Student: What are the two sequences?

Tutor: The target, a Flavobacterium type II toxin of the RelE/ParE family: MRKVVISKRATYELEDLFDFLDYKWSIDIRKKVAQKLNKNIEKIRLNPELFPKSTVRNTRKCVVSKQISLYYDFDEKNLNILRIFDTRQDPNKIKKIE

The starting nanobody: QVQLVETGGGLVQAGGSLRLSCATSGFTFSKRDVGWYRQAPGKERELVASISRGGSTNYADSVKGRFTISRDNAKNTISLEMNSLKPDDTAVYYCNIIWPGLPNIQNWGQGTQVTVSS

Co-folded model of the target and the binder:
């Protein structure tokens, strides 16, 4: 089974997301978001080719919810989480991935 | 890249002591809960000790009273002081970030081997 590894950039994005959810909403909402993230990470760990590749990079996008997407790649050993992004808050971050 | 580098392992006789250290980079250390894990041959990796960003500690029952976790936010390091070591403590020890609700996101390093002879 592939290891799930998180990049430096995705680590900061996850920190920002969780801090935002705890501050603006509630711990209960952050827990629900964490559950959705975990469910989707497991899905792509088991079937990493489920989503198509980007045209500019060997990366793939997993839509977790209307607002949250995971960008990832993988090899034989690892599933690499490259970005964890809220598409409503910063559309310029999406362009940088592509 | 998120990096966690473990040092301080070695061979020690039962009853002895070791101090493990974990150097970290690539994340906001002061804002993260962190912990020490271990994996013995043929067993699953287990959480041994954790320390929250606010300094609250928690320990597995098997190590309570013998192990002490600490953190240094100025140096971005985590330490594990291990006393009264037993052969059952023999394992590869790893440090990592603790993400609430995301147990599968863990950037494991090489770990450090601790071997306790009887």

Student: Where do they meet?

Tutor: Numbering each chain sequentially, the target offers a strand around V4 to I6 and a helical face, with hydrophobic L14, F18 and L37 near acidic E15, D19 and E42. The binder's CDR3 covers the strand and hydrophobic patch, while CDR1 meets E15 and D19. Every structure and outcome here is calculated, not measured.

Student: What do the binder swaps K31R and L102F do?

Tutor: Their predicted effect is negative, and no reliable pose emerges. K31 originally grazes target D19, while L102 rests against L14, F18, L37 and N38. A rigid ring may fit poorly there, but either swap could be responsible.

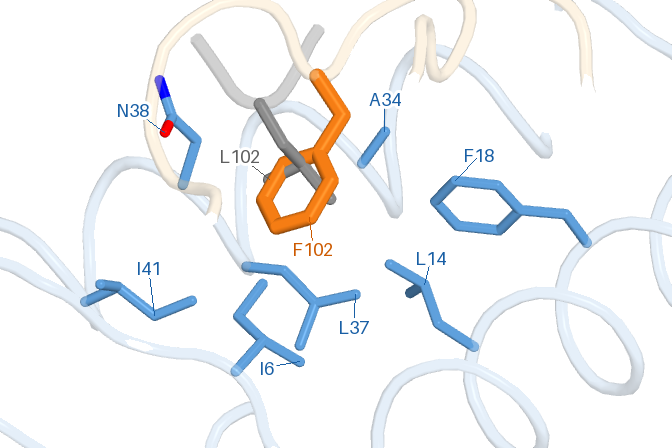
L102F near target L14, F18, L37 and N38, with the old side chain gray, the new orange and target residues blue. Dashes in these pictures mark polar contacts in a single prediction; the description keeps to bonds found in a majority of the models.

Student: And R53Y with L102I?

Tutor: The score is essentially unchanged, so the start remains the current lead. Neither residue at 53, in CDR2, touches the target consistently. I102 keeps leucine's partners and adds A34, suggesting that this patch tolerates another aliphatic shape.

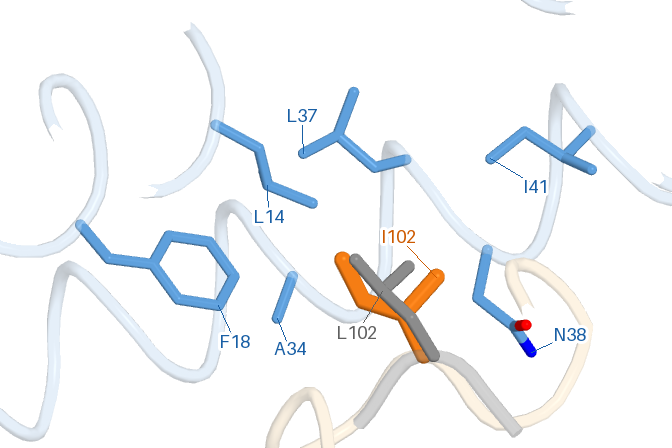
L102I beside target L14, F18, A34, L37 and N38.

Student: How about P100L and I105L?

Tutor: That pair is inferior by the score. In the current lead, P100 touches target F18 and R30, and I105 touches I6 and I41. Both replacements are hydrophobic, yet the pose becomes uncertain, so shape may matter too.

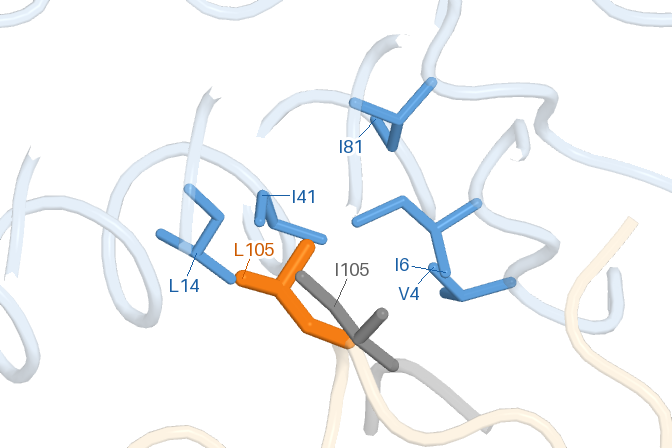
I105L near target V4, I6 and I41.

Student: What about P100A alone?

Tutor: The predicted effect is negative, with no dependable pose. Alanine offers target F18 and R30 less surface, and may leave the loop more flexible.

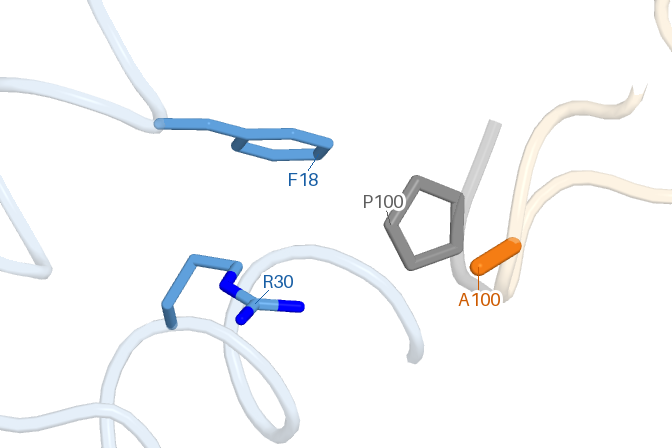
P100A beside target F18 and R30.

Student: What comes of W99L with I105Y?

Tutor: The variant is far inferior by the score and cannot be placed confidently. Leucine shrinks the side chain lying on target T11, L14 and E15, while tyrosine adds bulk by I6 and I41. Either could spoil the fit.

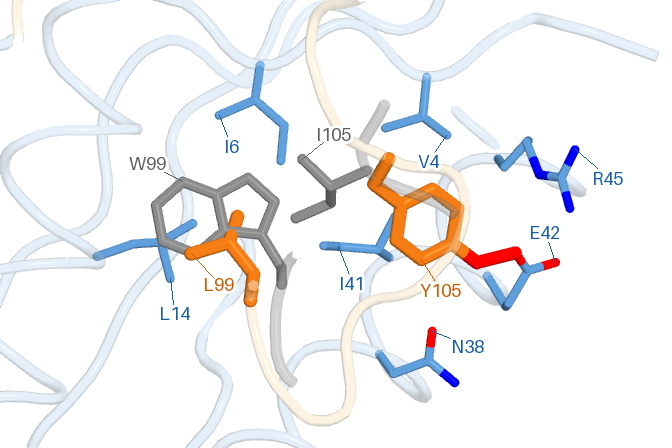
W99L and I105Y near target I6, L14 and I41.

Student: And W99R with P103H?

Tutor: Their predicted effect is negative, leaving the pose unresolved. Arginine could pair with target E15, but presumably replaces tryptophan's broad packing surface poorly. P103 only brushes N38, though it may also shape the loop.

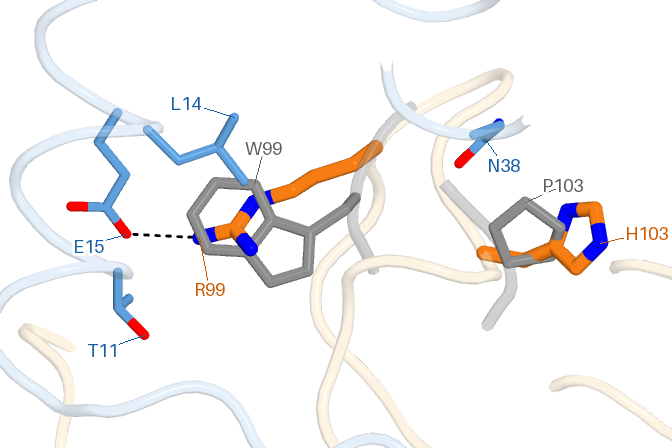
W99R and P103H with target T11, L14, E15 and N38.

Student: How do G26K and W99S fare?

Tutor: The predicted effect is strongly negative, without a trustworthy pose. Serine cannot cover what W99 covers, and lysine puts positive charge where G26 skims target K8, T11 and Y12. Their shares cannot be separated.

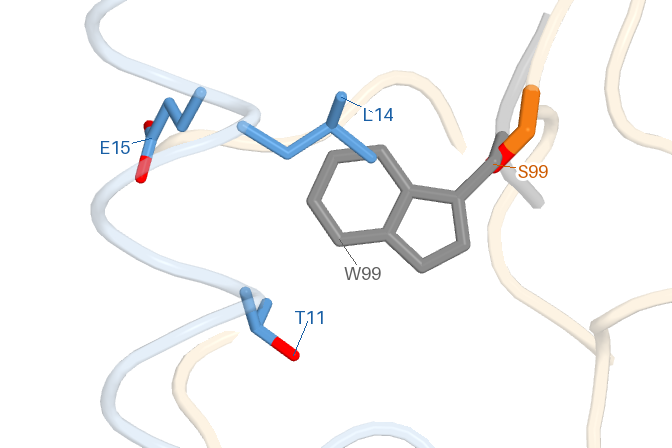
W99S beside target T11, L14 and E15.

Student: What happens with R32Y and P103Q?

Tutor: By the score, this design is inferior, and its placement is uncertain. Tyrosine gives up R32's salt bridge to target D19, while glutamine removes a proline near N38. Neither is isolated as the cause.

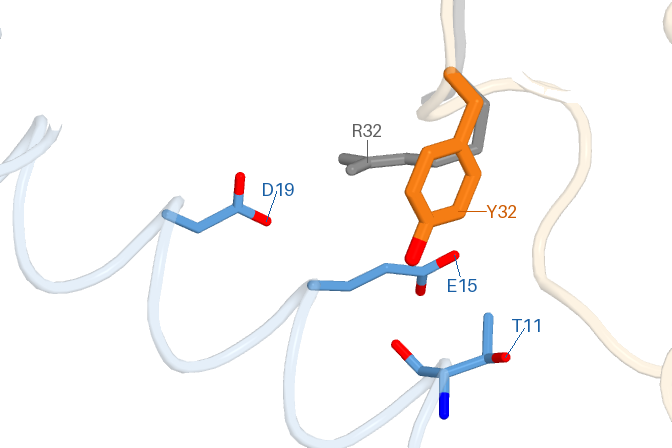
R32Y near target E15 and D19, with the variant laid onto the earlier design's pose.

Student: And T28Q with G101M?

Tutor: They are far inferior by the score, with no settled pose. T28 hydrogen-bonds to target E15, including through its backbone, and G101 lies close to A34 and N38. Longer side chains might disturb either arrangement.

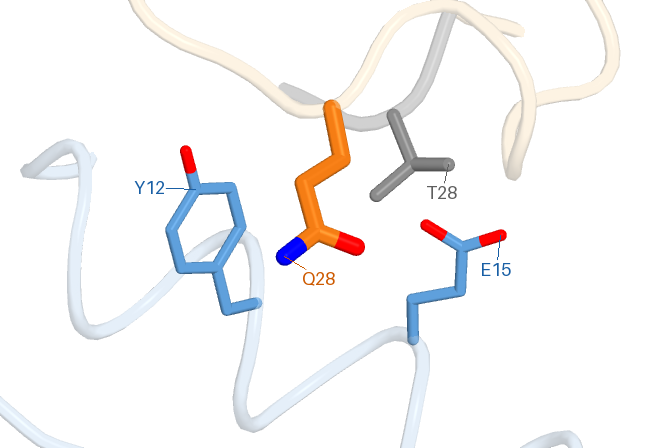
T28Q beside target Y12 and E15.

Student: What does P100W do?

Tutor: Its predicted effect is negative, so the start still leads. Tryptophan replaces proline's compact contact with target F18 and R30, but without a reliable pose the cause is unclear.

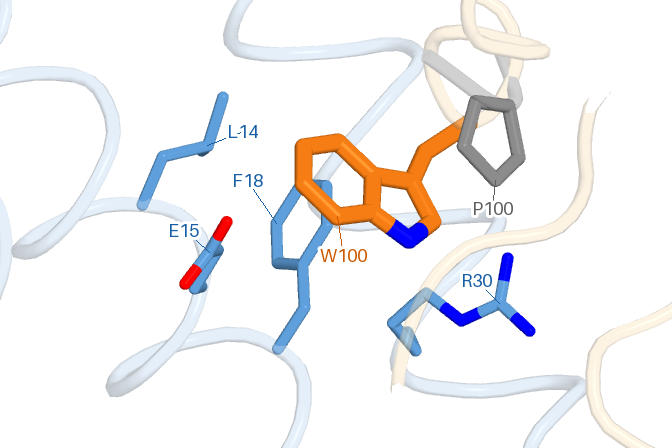
P100W near target L14, E15, F18 and R30.

Student: How about L102M and N104S?

Tutor: Together they are superior by the score and become the current lead. M102 retains leucine's partners and reaches target A34. S104 keeps asparagine's hydrogen bond to E42 and also bonds to N38. Elsewhere, binder K31 forms a salt bridge with D19, and P103 settles against N38. Since I102 also reaches A34 without a gain, serine's bonds may matter, though neither swap is isolated.

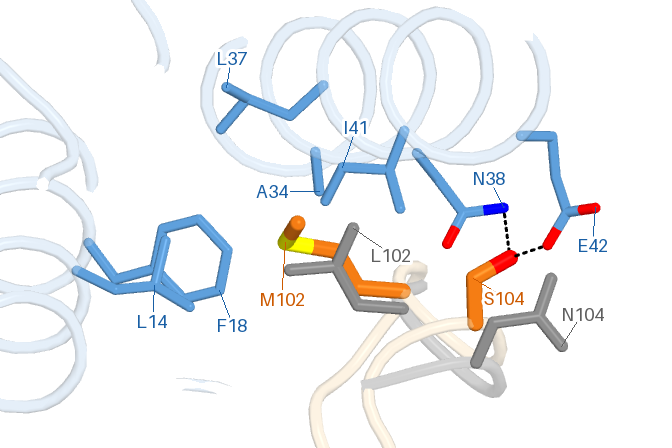
L102M and N104S with target L14, F18, A34, N38 and E42.

Student: And R32H on that design?

Tutor: The predicted effect is strongly positive, and it is carried forward. Arginine's salt bridges to target E15 and D19 give way to histidine hydrogen-bonding and packing against E15. Binder K31 gains contact with E15 and P100 with F18, while W99 loses E15. A compact polar ring seems to suit this spot better than a long cation.

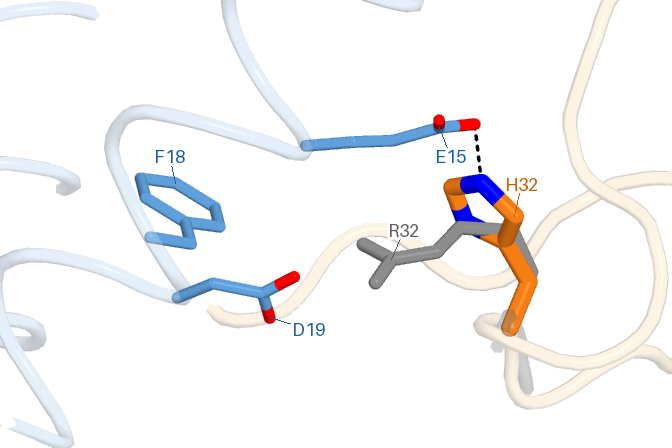
R32H beside target E15, F18 and D19.

Student: What does P100W do in this setting?

Tutor: The predicted effect is about neutral, and the current lead stays. Proline's packing on target F18 becomes a glancing touch on A34. Binder Q106 gains a hydrogen bond to V4's backbone while W99 loses T11, so the changes may offset each other.

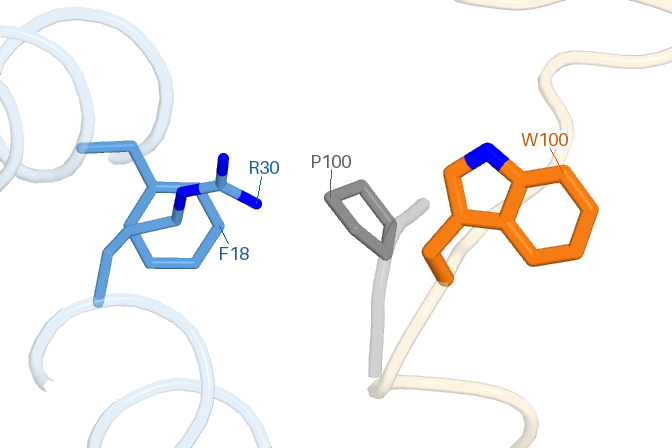
P100W near target F18 and R30.

Student: What about F27M?

Tutor: It is superior by the score and joins the current lead. Both residues only skim target T11, Y12 and E15, so direct contacts do not explain it. The effect may be indirect: binder K31 gains a salt bridge to D16, and W99 regains E15.

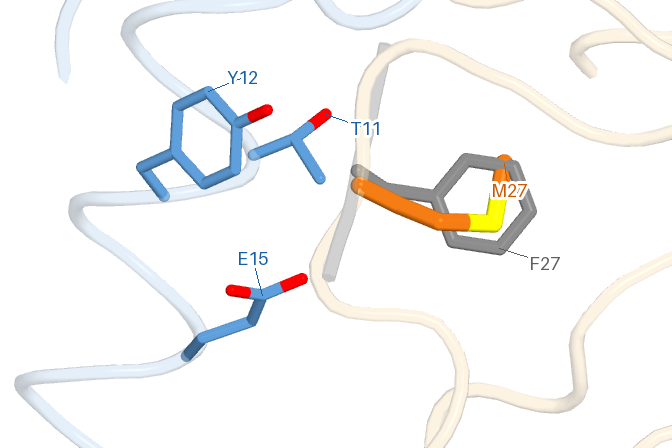
F27M near target T11, Y12 and E15.

Student: And H32K?

Tutor: That swap is far inferior by the score. Lysine trades histidine's hydrogen bond for a salt bridge to target E15, but binder K31 and W99 lose their packing on E15, and P100 loses R30. As with arginine, matching the charge appears less useful than fitting among the neighbors.

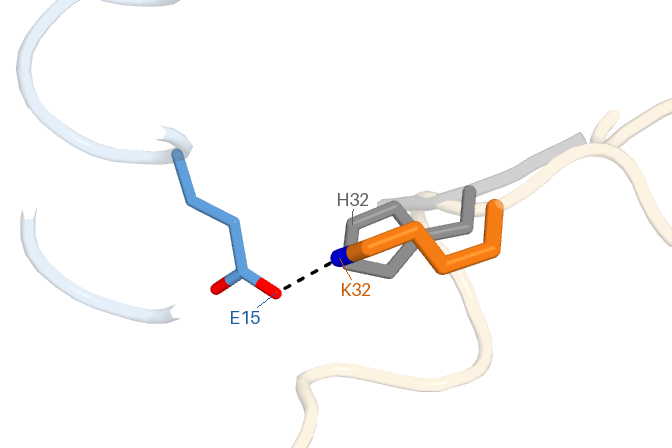
H32K beside target E15.

Student: How does I98L with P100W fare?

Tutor: The predicted effect is positive, and both are kept. Where proline touches target F18 and R30, W100 also covers L14 and E15. Binder W99 leaves those two for I6, S104 gains I41, and K31 loses its D16 bridge. Position 98 makes no lasting contact either way. Leucine might help the loop accommodate tryptophan, but F27M is also new since P100W's previous round.

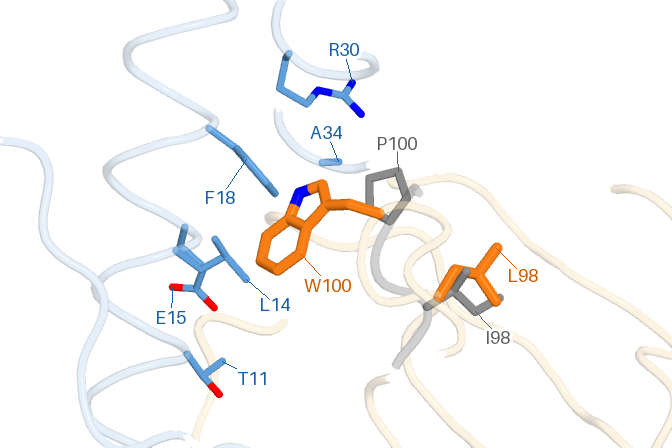
I98L and P100W with target L14, E15, F18 and R30.

Student: And W99F with M102L?

Tutor: The predicted effect is strongly negative, so neither is kept. F99 still touches target I6 and T11, and L102 keeps methionine's partners and adds L14. However, binder W100 loses L14, Q106 loses a hydrogen bond to V4's backbone, and N107 loses V5. Binder R53 pairs with D22 but approaches the like-charged R30. The swaps may shift the wider interface.

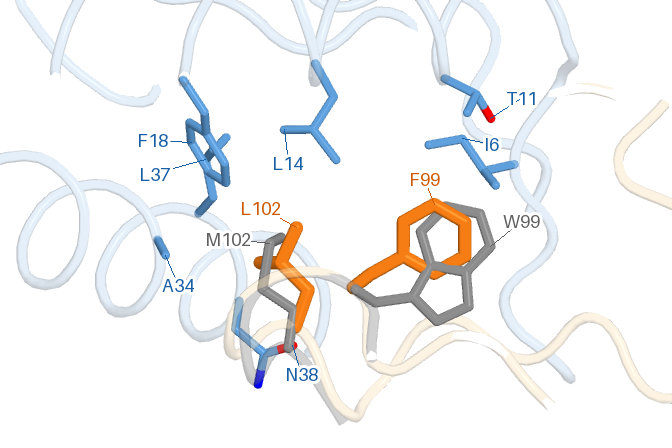
W99F and M102L with target I6, T11, L14 and F18.

Student: Which design is best overall?

Tutor: The one carrying F27M, R32H, I98L, P100W, L102M and N104S, which is far superior to the start by the score and has a confidently predicted interface: QVQLVETGGGLVQAGGSLRLSCATSGMTFSKHDVGWYRQAPGKERELVASISRGGSTNYADSVKGRFTISRDNAKNTISLEMNSLKPDDTAVYYCNILWWGMPSIQNWGQGTQVTVSS

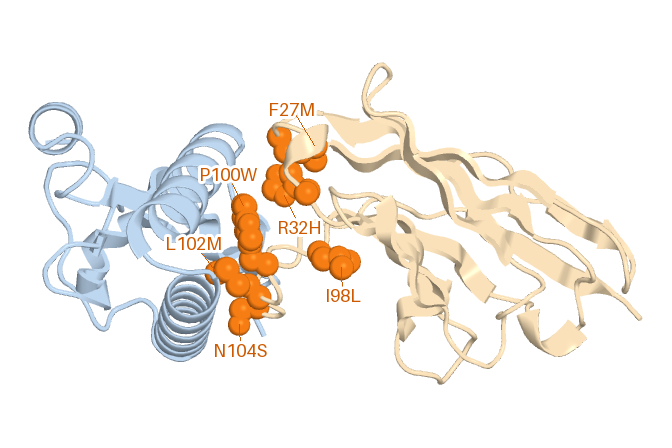
The final complex, with the target pale blue, the binder pale orange and side chains that differ from the start as orange spheres.

Student: So what does this target want from a binder?

Tutor: The predictions favor a hydrophobic CDR3 center: W99 on target I6 and T11, W100 across L14, E15, F18 and R30, and flexible M102 against F18, A34, L37 and N38. Tryptophan at 100 helps only in a suitable setting, here alongside M27 and L98.

Around that center, they favor a small polar S104 bonding to target N38 and E42, with binder I105, Q106 and N107 holding the V4 to I6 strand through packing and backbone hydrogen bonds. At the acidic edge, binder T28 and H32 hydrogen-bond to E15, while K31 and R53 pair with D19.

They disfavor long cations at 32 and alanine at 100. Replacing W99 or I105, or enlarging T28 or G101, also looks risky, although those swaps only appear in pairs.